Q: What chemical problem does this site pose?

A: The target, small ribosomal subunit protein uS15 from Bacteroidota, presents helices where greasy side chains lie among polar and basic ones. A nanobody must cover the former without stranding the latter away from water or a partner.

Q: The target sequence is: MPRDENFGKLKKQKKMPLTKEKKAEVINNFGGKATNTGSIEGQIALLTERISQISSHLQVNKKDFSTHRGLMQLVGKRKRLLNYMQKHNLTGYRQLIEKLGLRK

The starting nanobody is: ELQLVESGGGLVQAGGSLTVSCAASGSISSVYLMGWSRQAPGKERELVAEILKGGRTNYADTVKGRFTISRDNAKNTLYLQMNSLKPEDTAMYYCAALGPSRRRGPLEDYWGQGTQVTVSG

How should I read the results?

A: The structures and binding effects are computed estimates that still need experimental confirmation. Numbering runs sequentially along each chain, without an antibody scheme.

Q: How does Glu108Tyr, in the binder's CDR3, compare with the starting design?

A: Glu108 lies against the target's Arg103 and forms a salt bridge. The variant is predicted to underperform badly, so glutamate stays. No reliable pose emerges, but losing the charge pair is a plausible cause.

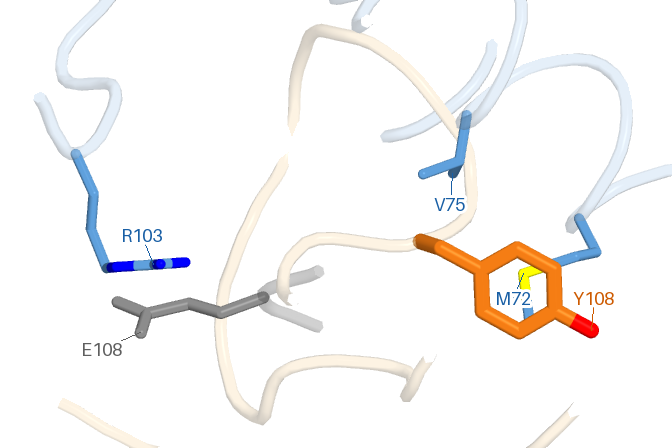
Glu108Tyr laid onto the earlier pose, with the old side chain gray, the new one orange, and target Met72, Val75 and Arg103 blue. These views use one predicted model apiece and draw its polar contacts as dashes; the text counts only contacts that most of the models share.

Q: Does pairing Leu107Phe with Asp109Ser in CDR3 tighten the grip?

A: Leu107 touches target Ser55 and Gln59. Asp109 touches target Val75, pairs with Arg78 and hydrogen-bonds through its backbone to Arg103. The predicted grip loosens greatly, and both substitutions are dropped. The pose is uncertain, and neither can be blamed alone.

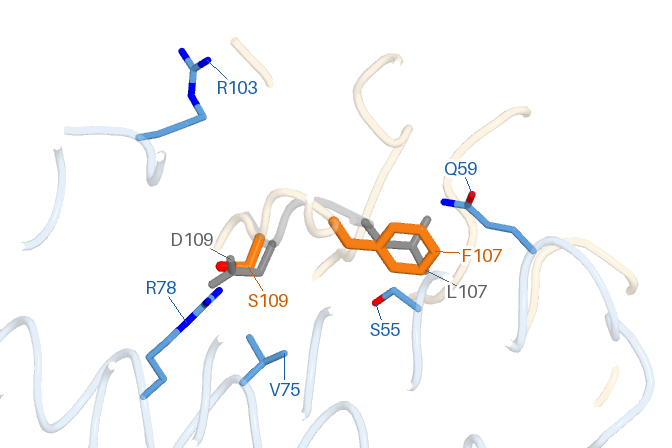
Leu107Phe and Asp109Ser with target Ser55, Gln59, Val75, Arg78 and Arg103.

Q: Is Asn58Leu in CDR2 an improvement or a regression?

A: Asn58 has no consistent target contact here. The prediction is a regression, so asparagine stays. With no dependable pose, the contacts cannot explain why.

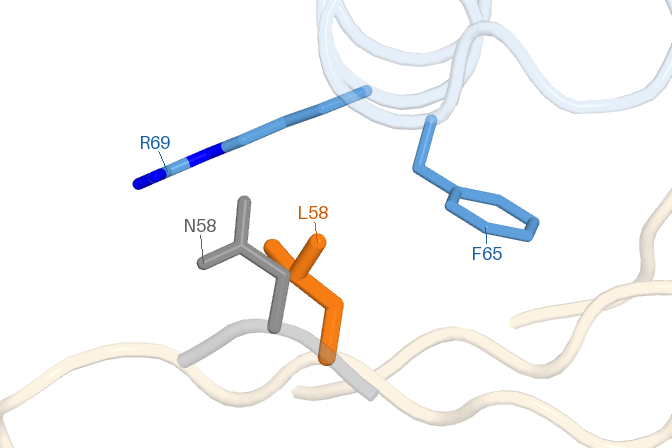
Asn58Leu with target Phe65 and Arg69.

Q: How does Glu50Tyr in CDR2 affect the binder?

A: Glu50 only grazes target Met72. The variant is predicted to outperform the start and becomes the working design. Tyr50 rests against target His68 and Arg69, which gain hydrogen bonds with binder Tyr32 and Asn58 respectively. The ring probably offers these residues a broader surface than glutamate does.

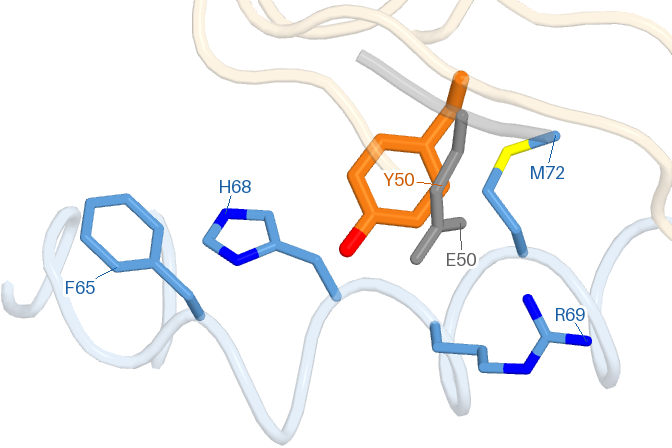
Glu50Tyr with target Phe65, His68, Arg69 and Met72.

Q: Does Pro100Trp in CDR3 hold the target more tightly?

A: Pro100 makes no lasting contact. The modelled hold is much tighter, and the substitution is kept. Trp100 covers target Ser55 and Gln59, although binder Leu98 loses contact with target Leu71 and Val75. The large indole probably reaches helix surface that proline cannot.

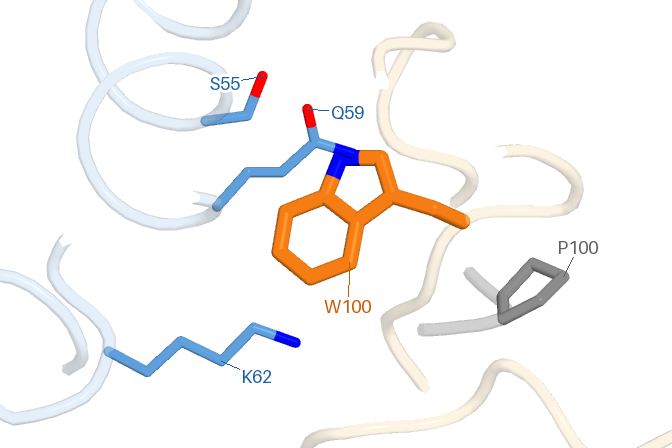
Pro100Trp with target Ser55, Gln59 and Lys62.

Q: Are Tyr32Phe in CDR1 and Gly105Arg in CDR3 together a gain or a loss?

A: Tyr32 touches and hydrogen-bonds to target His68, while Gly105 brushes target Gln59. They are a predicted gain, and both join the working design. Phe32 contacts target His68 and Leu71. Arg105 reaches target Thr48, forms a salt bridge with Glu49 and hydrogen-bonds to the Leu100 backbone. Either substitution could be responsible.

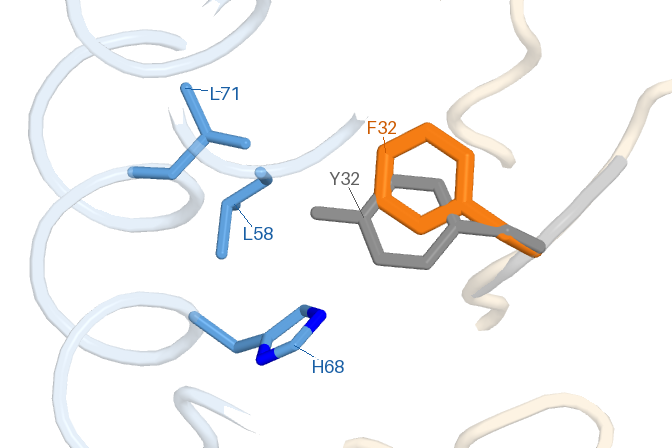
Tyr32Phe with target Leu58, His68 and Leu71.

Q: How does Leu107Trp in CDR3 compare with this working design?

A: Leu107 now sits against target Ile51 and Leu71. The variant is expected to perform far worse, so leucine stays. Trp107 keeps those partners and adds target Val75 and a hydrogen bond to Ser55, but binder Leu98 and Trp111 both lose target Met72. Its bulk may displace neighbouring packing.

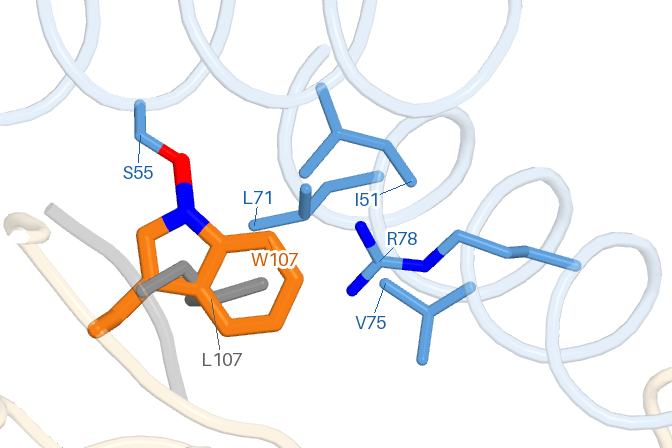
Leu107Trp with target Ile51, Ser55, Leu71, Val75 and Arg78.

Q: Does Leu98Phe in CDR3 strengthen the hold?

A: Leu98 now nestles against target Leu71, Met72 and Val75. The computed hold weakens sharply, and the substitution is discarded. Phe98 touches the same residues, while binder Trp111 again loses target Met72. A rigid ring probably fits this greasy patch less well than branched leucine.

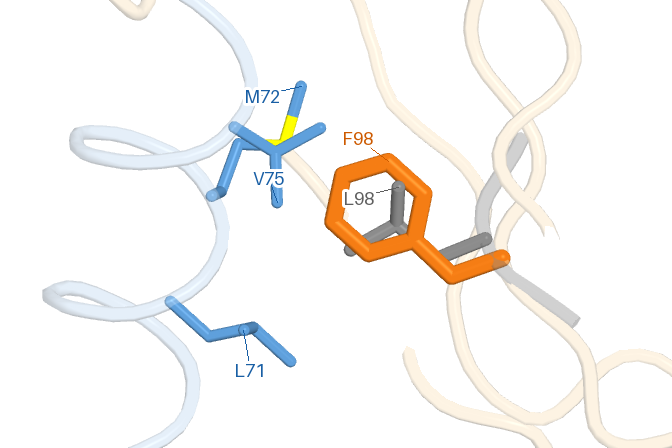
Leu98Phe with target Leu71, Met72 and Val75.

Q: Do Trp100Ile and Arg104Asn in CDR3 improve the design or set it back?

A: Trp100 spans target Ser55, Leu58 and Gln59, and Arg104 hydrogen-bonds to the backbone of target Lys99. A large setback is predicted, so neither substitution is kept. Ile100 reaches only Gln59, and Asn104 finds no stable partner. Shorter reach may hurt at either position.

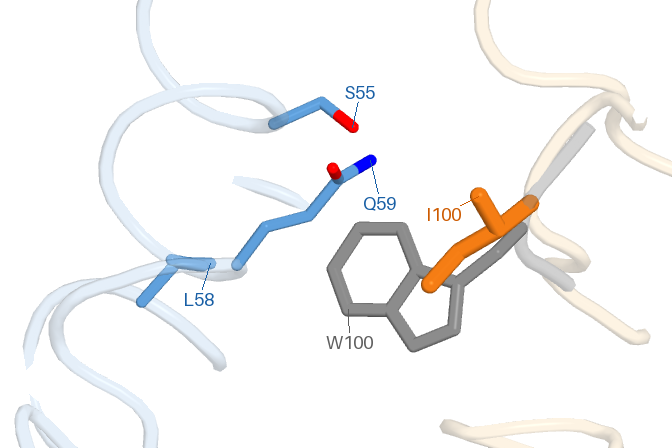
Trp100Ile with target Ser55, Leu58 and Gln59.

Q: What effect does Arg56Tyr in CDR2 have?

A: Arg56 leans on target Phe65. The variant is predicted to roughly match the working design, which stays unchanged. Tyr56 also meets Phe65, suggesting that either flat group can cover that ring.

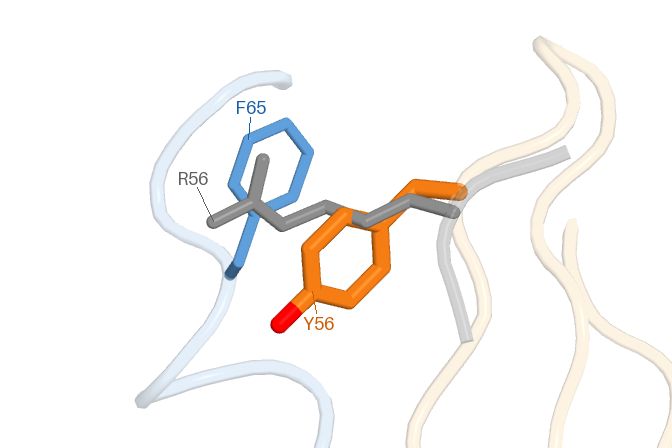
Arg56Tyr with target Phe65.

Q: Does Asp109Leu in CDR3 bind more tightly?

A: Asp109 touches target Val75 and pairs with Arg78. Predicted binding loosens, so aspartate stays. Leu109 contacts target Met72 and Val75, but the salt bridge disappears, the pose shifts, and binder Glu44 loses its pairing with target Arg80. The added greasy contact apparently cannot replace these charge pairs.

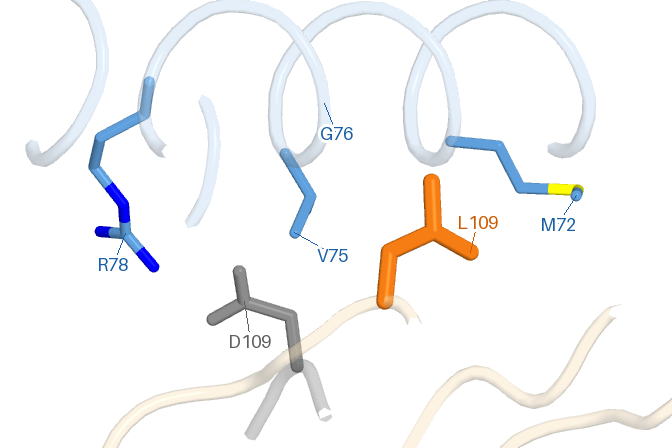
Asp109Leu with target Met72, Val75, Gly76 and Arg78.

Q: Is Phe32Tyr in CDR1 with Pro106Leu in CDR3 an improvement or a regression?

A: Phe32 meets target His68 and Leu71, and Pro106 lies along target Ser52 and Ser55. This step is a computed regression and is dropped. Tyr32 hydrogen-bonds to His68 but loses Leu71, while Leu106 only skims Ser52. Proline may help shape the loop, though the effects are not separated.

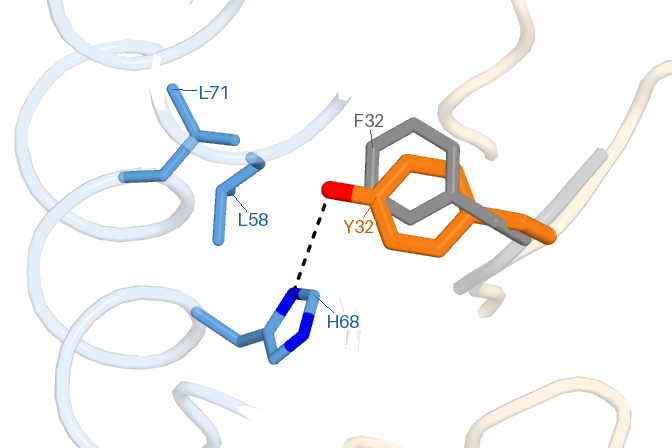
Phe32Tyr with target Leu58, His68 and Leu71.

Q: How does Phe32Ser in CDR1 fare alongside Arg105Phe in CDR3?

A: Phe32 has those same partners, and Arg105 engages target Thr48, Glu49 and Leu100. The pair is predicted to fall far below the working design and is discarded. Ser32 has no persistent contact, and Phe105 turns to target Gln59. Losing the CDR1 ring may matter, but either substitution could contribute.

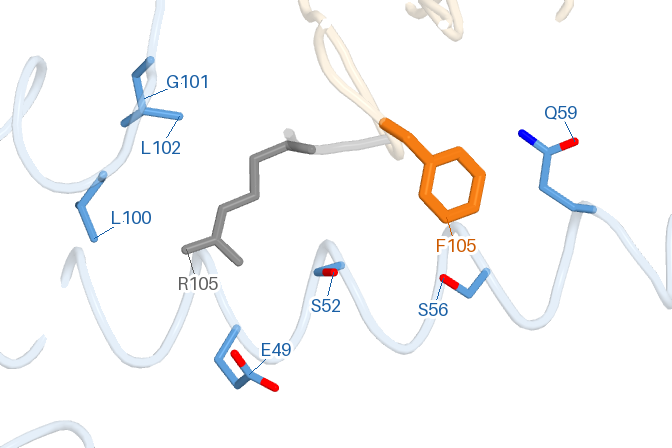
Arg105Phe with target Glu49, Ser52, Ser56, Gln59 and Leu100.

Q: Does Asp109Glu in CDR3 firm up the grip?

A: Asp109 contacts target Val75 and Arg78. The predicted grip stays similar, and aspartate is retained. Glu109 preserves both contacts, including the salt bridge, and adds a hydrogen bond from its backbone to target Arg103. Charge seems to matter more than exact length.

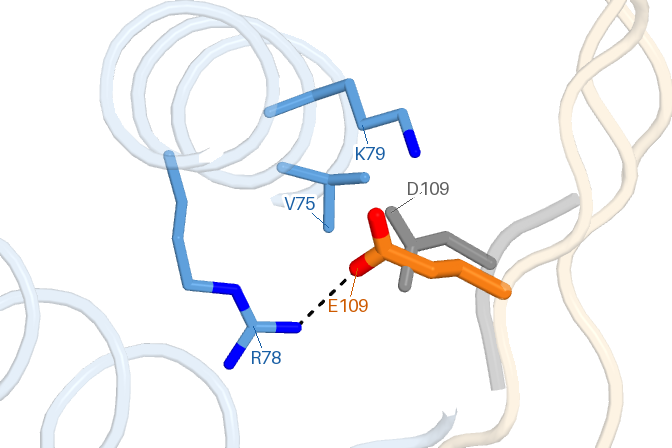
Asp109Glu with target Val75, Arg78 and Lys79.

Q: Is Arg105Tyr in CDR3 a gain or a loss?

A: Arg105 touches target Thr48, pairs with Glu49 and bonds to the Leu100 backbone. The prediction puts the variant on par, so arginine stays. Tyr105 keeps Thr48 and the backbone bond, and lies against target Leu100 and Leu102. The lost salt bridge may be worth little.

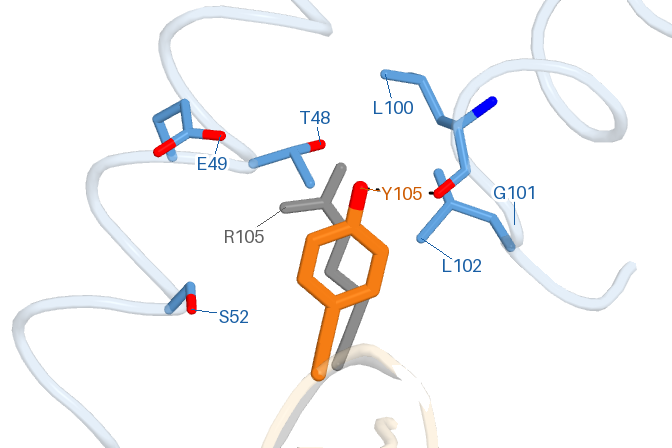
Arg105Tyr with target Thr48, Glu49, Leu100 and Leu102.

Q: How does Arg105Thr compare?

A: It removes the same arginine from target Thr48, Glu49 and Leu100. The variant is expected to roughly match the working design and is not adopted. Thr105 hardly reaches Leu100, so arginine's contacts look dispensable. That hints, without isolating it, that Tyr32Phe supplies the earlier paired gain.

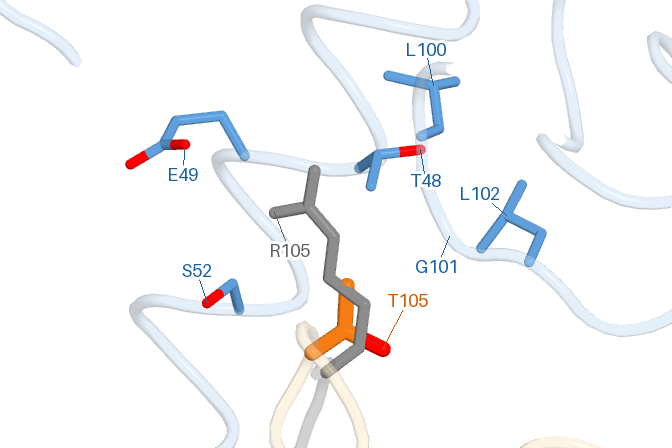
Arg105Thr with target Thr48, Glu49, Leu100 and Leu102.

Q: Which design comes out best overall?

A: The one carrying Tyr32Phe, Glu50Tyr, Pro100Trp and Gly105Arg. It is predicted to bind far better than the start, with a confidently modelled interface.

Its sequence is: ELQLVESGGGLVQAGGSLTVSCAASGSISSVFLMGWSRQAPGKERELVAYILKGGRTNYADTVKGRFTISRDNAKNTLYLQMNSLKPEDTAMYYCAALGWSRRRRPLEDYWGQGTQVTVSG

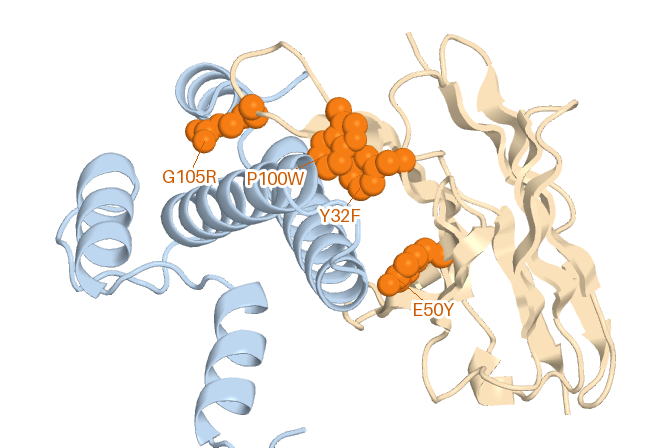
The whole final complex, with the target pale blue, the binder pale orange and side chains that differ from the start as orange spheres.

Q: What does this target want from a binder?

A: The predictions favor aromatic rings on the helix surfaces: binder Tyr50 against target His68 and Arg69, binder Trp100 across target Ser55, Leu58 and Gln59, and probably binder Phe32 beside target His68 and Leu71. They favor leucines at binder positions 98 and 107, which together with framework Trp111 cover target Ile51, Leu71, Met72 and Val75. They also favor acids at binder positions 108 and 109, facing target Arg103 and Arg78.

Binder positions 56 and 105 tolerate the single substitutions tried. The changes to avoid are removing those acids and enlarging those leucines into rings, even when a ring adds contacts.